User: What is the target here?

Expert: It is a DUF2249 domain-containing protein from Halobacteria, or possibly a single domain of that protein.

User: The target sequence is: MHTRLATRQTSMYSIEGVFDRTDAPADRPRDHLDVRSMGPPNPLAKTLERLPELDDDVVLVQRNDRVPQFLLPKLDERGYAYESVEREDDVVTLIWRDA

The starting nanobody is: EVQLVESGGGLVQPGGSLRLSCAASGRTFNIVLMAWYRQAPGKGRELVAGIASDGDTIYADSVKGRFTISRDNAKNTLYLQMNSLRPEDTAVYYCAAYQSRKRGGIVIISNRNQYWGQGTLVTVSS

Computed backbone of the complex, before any changes:
Amino acid sequence: MHTRLATRQTSMYSIEGVFDRTDAPADRPRDHLDVRSMGPPNPLAKTLERLPELDDDVVLVQRNDRVPQFLLPKLDERGYAYESVEREDDVVTLIWRDA
Amino acid sequence: EVQLVESGGGLVQPGGSLRLSCAASGRTFNIVLMAWYRQAPGKGRELVAGIASDGDTIYADSVKGRFTISRDNAKNTLYLQMNSLRPEDTAVYYCAAYQSRKRGGIVIISNRNQYWGQGTLVTVSS
């Protein structure tokens, strides 16, 4: 019995629940970027501008109203790890550097 | 699970044209994005163009107006029409596919859900 360990699944409607369902490092500092109110091309541009400003141990938590489909190849080009998770009303993309 | 095979590379003079193809086979459901990348000798792999399942496209600035990406969903085939080729376009061109998957009832796209072809060489030289 894991009485002291947070092994239980949290709701996917929380950011903790998103981390629990991904391989993203849950114990690192986080930076949040909500692009749901932005029109193209601002979600892509703002995300790519933010990432180099972050320390290498920070996970960017990006919220979008849709899968950020063209962000993903740009992240691959730049060597970032990522997981993009579709929820009922939004999409959360976790972006980080492997240490 | 998804196999990607590029073709159509070759030697061409500056100003010439080539059309690359990438045939996808295997478990090709839920491919949300396909893309062309290129890698010149001694350089990193760079995004050339991408096309989403809804038809939206993106291009690297260096190829806008010269290259056209297109996709035939019935054939699971990706194309890159390359016009007005320049020596700096010389590279191995790779096809990539991005697949979404369900994991515990949640739809996820990650670095683990991408597939790559083995590449086709394009040489632009006079």

Where do they meet?

Expert: Numbering runs sequentially along each chain, not by an antibody scheme. The binder's CDR1, CDR2 and framework cover a target helix bearing F70 and P73, while CDR3 reaches that helix and runs along the target strand around E83 to E86. The structures and outcomes are all computed predictions, and none is measured in an assay.

User: Call the best design so far the template, with each step starting from it. Binder D56, in CDR2, rests against target F70. Does D56->E weaken binding?

Expert: No, predicted binding looks unaffected. The longer glutamate keeps the F70 contact and adds a hydrogen bond to target Q69, with no evident benefit. The template keeps D56.

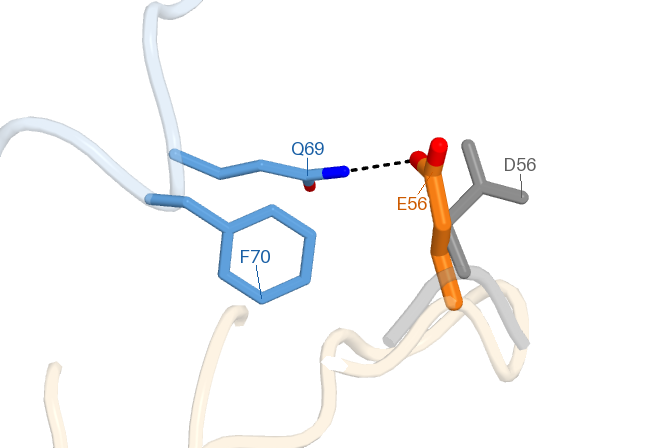
D56->E beside target Q69 and F70, with the old side chain gray, the new one orange and target residues blue. In every panel, a dashed line is a polar contact in that particular model; the description keeps to bonds found in a majority of the models.

User: Next to D56, binder T57 only grazes target F70. Would D56->A with T57->S help or hurt?

Expert: Neither, really, in the prediction. Alanine still lies against F70 and serine stays marginal, so the charge at 56 seems dispensable. Neither edit is kept.

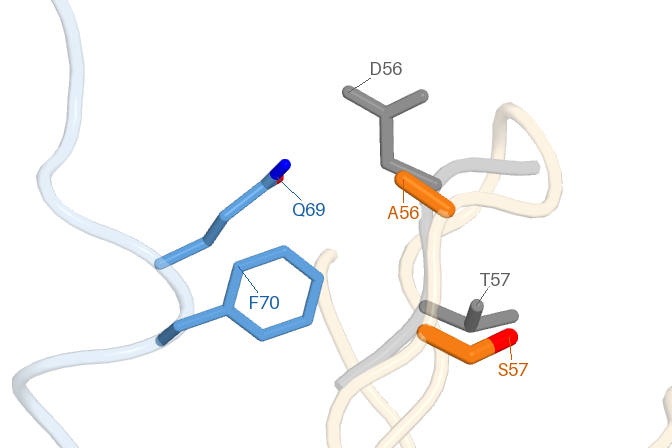
D56->A and T57->S near target Q69 and F70.

User: In CDR3, I106 touches target M12, R21 and V85, while V107 leans on target E86 and shares a backbone hydrogen bond with it. What happens to affinity with I106->Y and V107->L?

Expert: Predicted affinity rises, and both edits enter the template. Y106 contacts M12 and R21, and L107 keeps both interactions with E86. Binder I108 gains target V85 and binder R112 forms a salt bridge with target E83, though some framework contacts with the helix go. The larger side chains may fit this surface better, but neither can be credited alone.

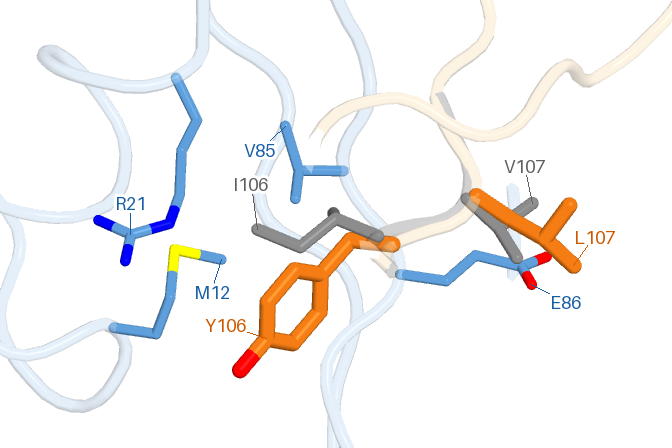
I106->Y and V107->L with target M12, R21, V85 and E86.

User: Binder R103 forms a salt bridge with target E83, and Y106 sits on target M12 and R21. Does R103->G with Y106->V weaken binding?

Expert: Yes, it is predicted to, so the template stands. G103 gives up the bridge, though binder R101 takes it over. V106 trades R21 for target V85, and binder L107 loses its packing against target E86. Reduced packing or a more flexible loop could be responsible.

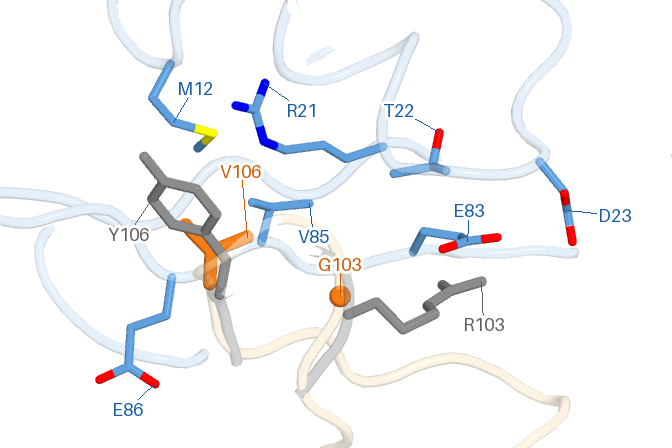
R103->G and Y106->V among target M12, R21, E83 and V85.

User: G50, in CDR2, scarcely reaches target F70, and binder L107 lies against target E86. Would G50->E with L107->V help or hurt?

Expert: Hurt, and by a large predicted margin, so both are discarded. E50 presses against target F70 and P73 and forms a salt bridge with K74, while V107 keeps only its backbone bond to E86. Crowding a charge against a nonpolar patch may cost more than the bridge returns, though valine may share the blame.

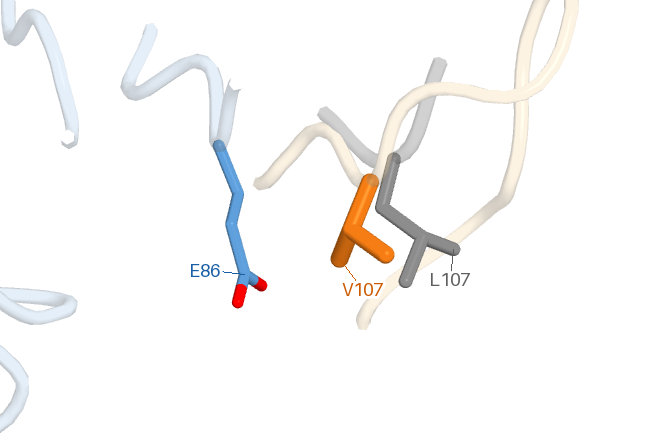
L107->V beside target E86.

User: Binder Y106 contacts target M12 and R21. What happens to affinity with Y106->W?

Expert: Modelled affinity holds steady, and tyrosine stays. Tryptophan also reaches target G17, V18, V85 and R87, but binder L107 loses packing on target E86 and binder N111 loses a hydrogen bond to target Y80. The gains and losses may cancel.

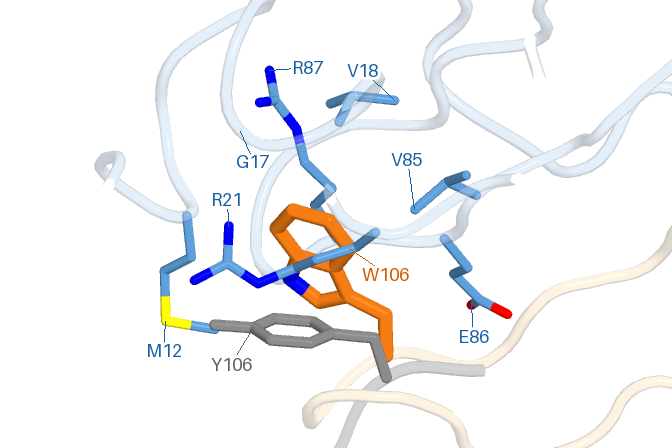
Y106->W among target M12, G17, V18, R21, V85 and R87.

User: Binder T57 is at the edge of target F70. Does T57->V weaken binding?

Expert: No, computed binding is about the same. Valine is just as peripheral, which probably explains the indifference. The template is unchanged.

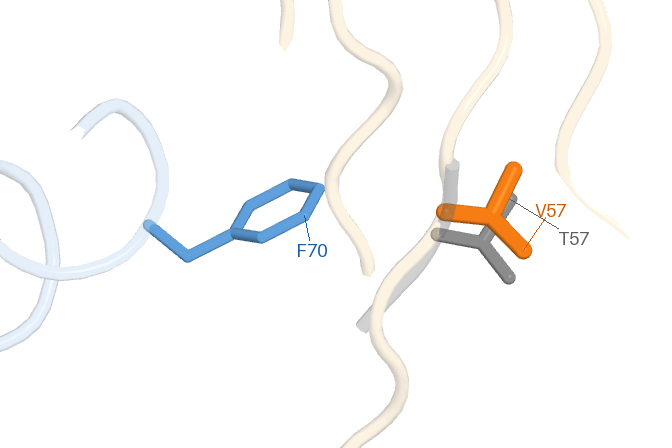
T57->V near target F70.

User: S110, in CDR3, lies against target E83. Would S110->R help or hurt?

Expert: Hurt, according to the prediction, so serine stays. Arginine keeps that contact and adds salt bridges to target D23 and E83, so the contacts don't explain the loss. One possibility is that a long side chain is awkward to accommodate here.

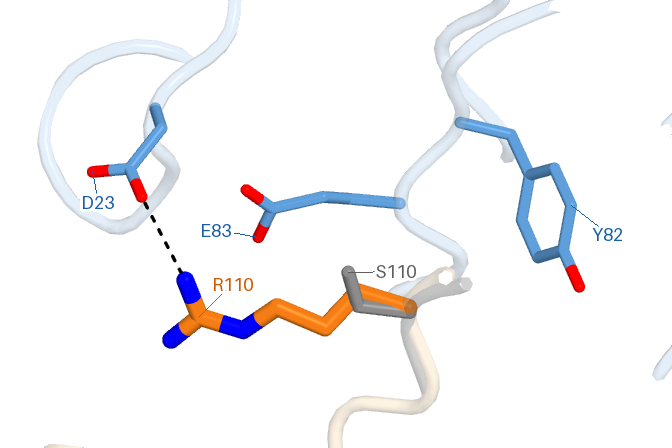
S110->R with target D23, Y82 and E83.

User: With binder T57 skimming target F70 and L107 resting on target E86, what happens to affinity with T57->A and L107->V?

Expert: Predicted affinity falls, and neither edit is kept. A57 remains marginal, while V107 holds its backbone bond but loses the E86 packing. Binder A52 also leaves F70, and binder R112 loses its bridge to target E83. Since 57 tolerates serine and valine, the edit at 107 is the likelier cause.

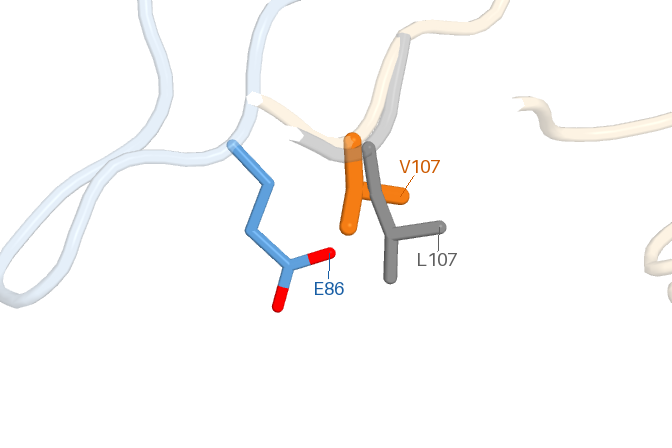
L107->V next to target E86.

User: Binder R103 pairs with target E83. Does reversing its charge with R103->E weaken binding?

Expert: No, binding looks unaffected in the model, and the template keeps arginine. E103 only brushes target R21, and binder R112 loses its E83 bridge too. Binder R101 pairs with E83 instead, which may compensate.

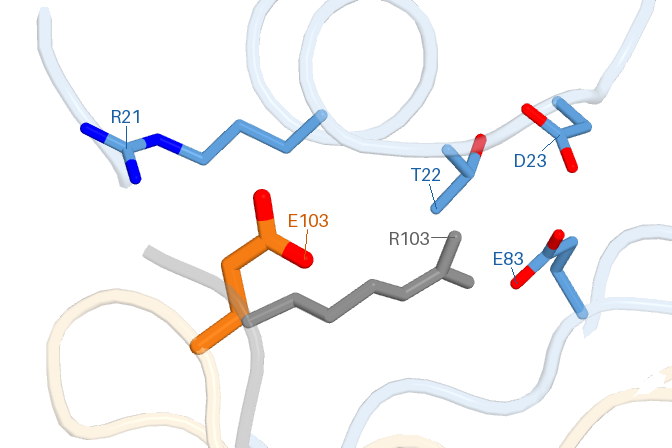
R103->E near target R21, T22, D23 and E83.

User: N111, in CDR3, hydrogen-bonds to the backbone of target Y80 and contacts A81 and Y82. Would N111->M help or hurt?

Expert: It is predicted to hurt and is dropped. Methionine still touches A81 and Y82, but the hydrogen bond goes, as does binder R112's bridge to target E83. This stretch of target backbone seems to prefer a polar partner.

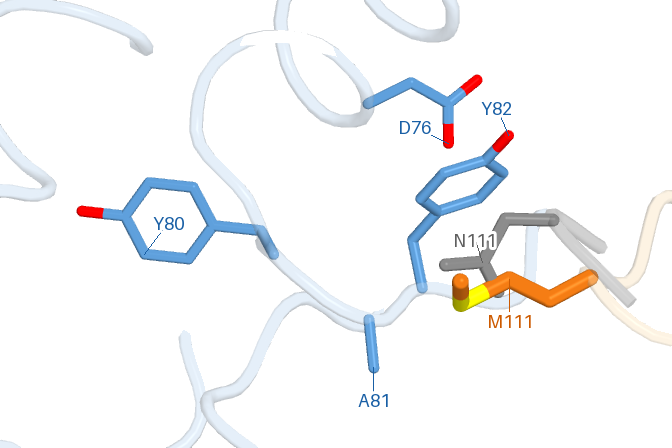
N111->M with target D76, Y80, A81 and Y82.

User: Binder L107 lies along target E86, and Q114, in CDR3, hydrogen-bonds to target D76 and Y82. What happens to affinity with L107->H and Q114->V?

Expert: Computed affinity rises, and both join the template. H107 keeps just the backbone bond to E86 and V114 hardly reaches D76 or Y82, so local contacts don't explain the gain. However, framework Y37 gains packing and a hydrogen bond with target P73, and framework L47 meets target K74. The binder may settle better on the helix.

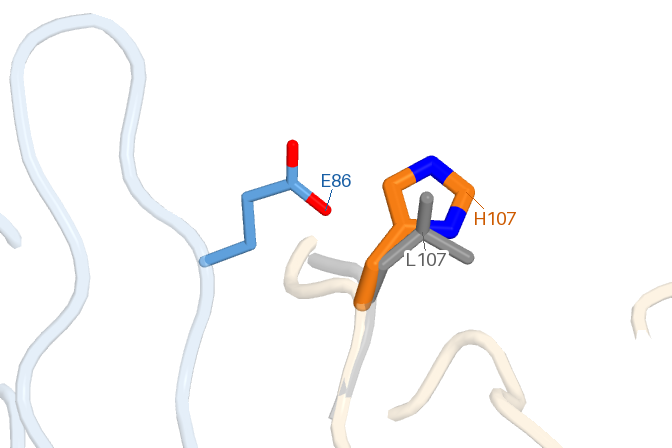
L107->H beside target E86.

User: Binder Y106 now covers target M12, R21 and V85, and H107 bonds to the backbone of target E86. Does reverting with Y106->I and H107->V weaken binding?

Expert: Yes, in the prediction it does, so the template holds. I106 keeps M12 and R21, but both it and binder I108 lose V85. V107 keeps the backbone bond and adds packing on E86, so that packing alone seems insufficient. Losing cover over V85 may matter more.

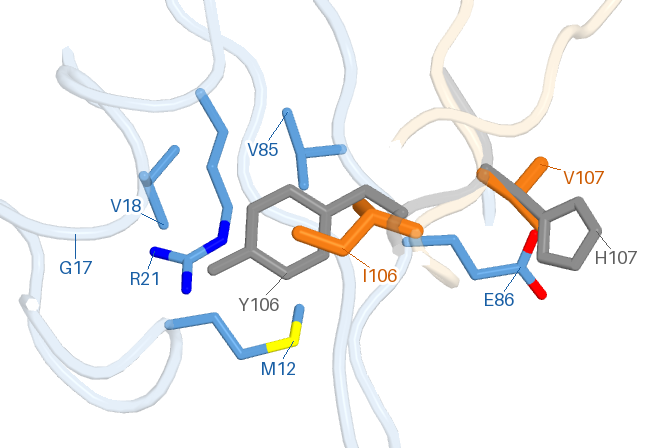
Y106->I and H107->V with target M12, R21, V85 and E86.

User: Binder I109 touches target L72 and pairs with the backbone of target S84, while Y106 covers the M12 patch. Would Y106->V with I109->V help or hurt?

Expert: Neither, really: predicted binding is similar, and the edits are left out. Both valines preserve the old contacts, while binder H107 gains packing on target E86 and binder I108 on target R21. An aromatic ring at 106 appears optional in this setting.

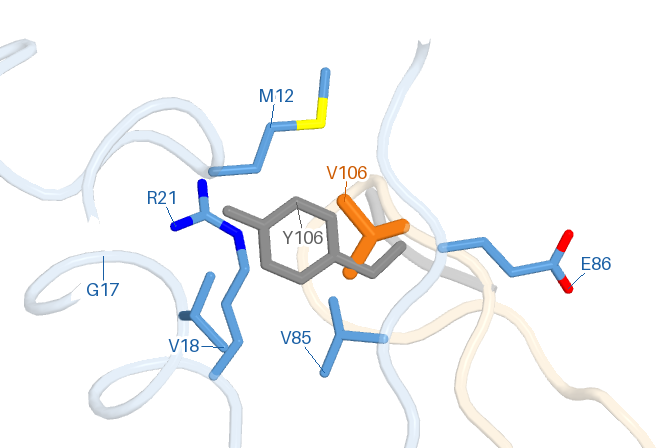
Y106->V among target M12, R21 and V85.

User: Binder S110 still rests on target E83. What happens to affinity when S110->R enters this newer template?

Expert: Predicted affinity falls again, and serine remains. The same salt bridges to target D23 and E83 form, suggesting that matching charges does not make up for some other cost of arginine here.

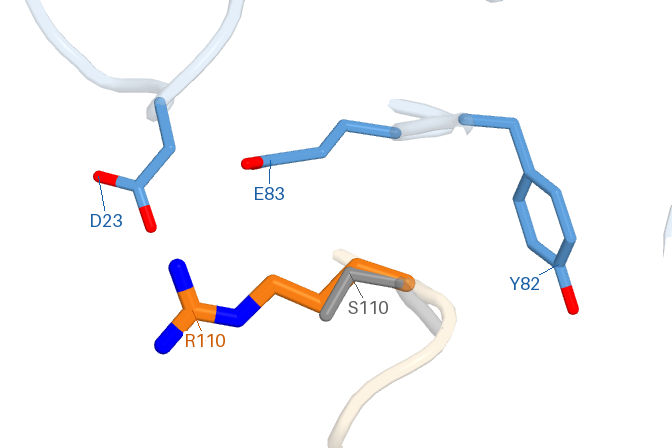
S110->R beside target D23, Y82 and E83.

User: Binder T57 grazes target F70, and S110 contacts target E83. Does T57->Y with S110->Y weaken binding?

Expert: Yes, modelled binding is far weaker, and both are rejected. Y57 remains peripheral and Y110 still touches E83, so the contacts offer no clear cause. Excess bulk at 110 would fit the arginine results, though a cost from Y57 can't be excluded.

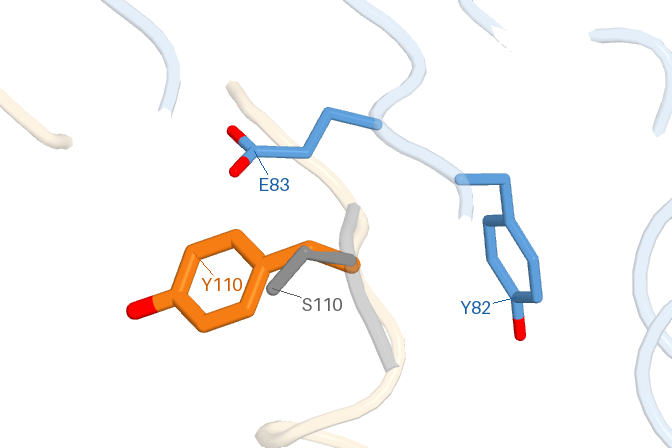
S110->Y with target Y82 and E83.

User: Binder N111 now hydrogen-bonds to target D76 and the backbones of Y80 and Y82, and lies against A81 and Y82. Would N111->S help or hurt?

Expert: Help, by the prediction, and S111 enters the template. Serine gives up the D76 and Y80 bonds but keeps the packing, and both its backbone and its hydroxyl bond to the Y82 backbone. Binder S110 switches from packing to hydrogen bonding with target E83. The shorter polar side chain probably lets the strands pair more closely.

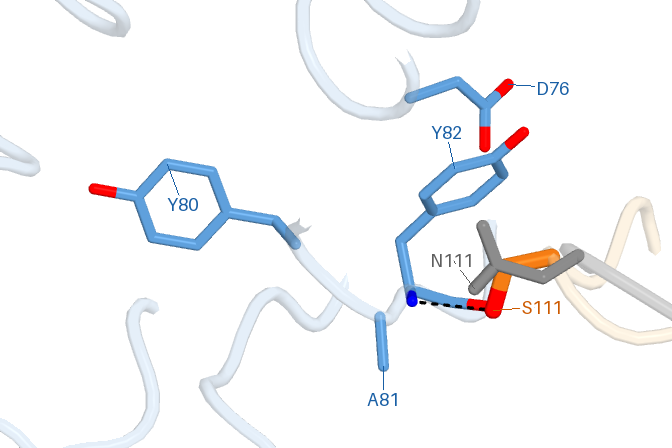
N111->S with target D76, Y80, A81 and Y82.

User: Binder Y106 bonds to the backbone of target M12 and covers M12, R21 and V85, while S111 pairs with target Y82. What happens to affinity with Y106->N and S111->M?

Expert: Affinity is expected to fall, so neither is kept. N106 touches M12 and bonds to the backbone of target E86, but leaves R21 and V85. M111 contacts target A81 and Y82 without the hydrogen bonds. Both may contribute, and the loss at 111 echoes the earlier methionine result.

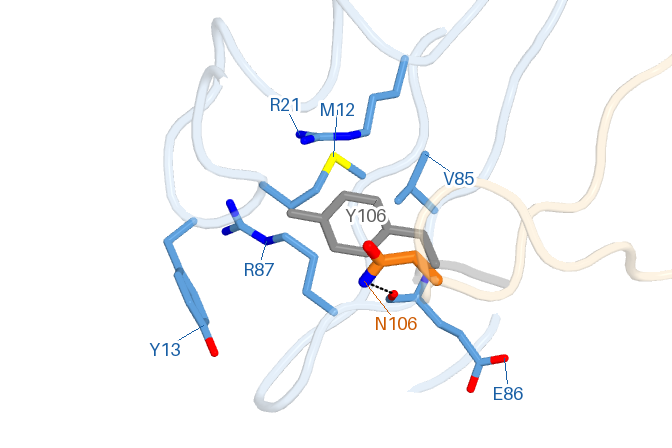
Y106->N among target M12, R21, V85 and E86.

User: Which design is best overall?

Expert: It is the template carrying I106->Y, V107->H (by way of leucine), N111->S and Q114->V. It is predicted to bind far better than the start, and its interface is modelled with confidence.

Its sequence is: EVQLVESGGGLVQPGGSLRLSCAASGRTFNIVLMAWYRQAPGKGRELVAGIASDGDTIYADSVKGRFTISRDNAKNTLYLQMNSLRPEDTAVYYCAAYQSRKRGGYHIISSRNVYWGQGTLVTVSS

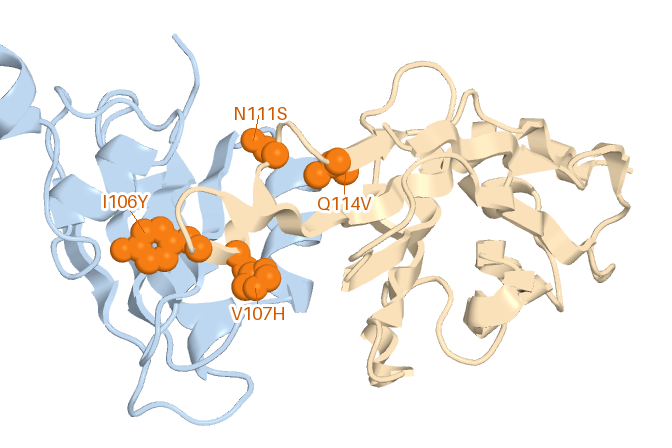
The final complex, with the target pale blue, the binder pale orange and side chains that differ from the start as orange spheres.

User: What does this target want from a binder?

Expert: The predictions favor mostly nonpolar cover over the target helix around F70 and P73, supplied by binder L33, Y37, L47, A52, I58 and Y98. They also favor CDR3 pairing with the target strand, with backbone bonds from binder 107, 109 and 111 to target E86, S84 and Y82, and binder R112 bridging to target D23.

Along that CDR3 stretch, they favor small polar side chains at 110 and 111, serine in particular, and an aliphatic one at 109. Position 106 suits an aromatic or otherwise hydrophobic residue over target M12, R21 and V85. Histidine or leucine at 107 and valine at 114 appear in improved designs, though only through paired edits. Binder 56, 57 and 103 tolerate some change without gain.

The predictions argue against bulk at 110 and methionine at 111 and, less certainly because those edits come in pairs, against glutamate at 50, asparagine at 106 and valine at 107. An added salt bridge is no assurance of better predicted binding here.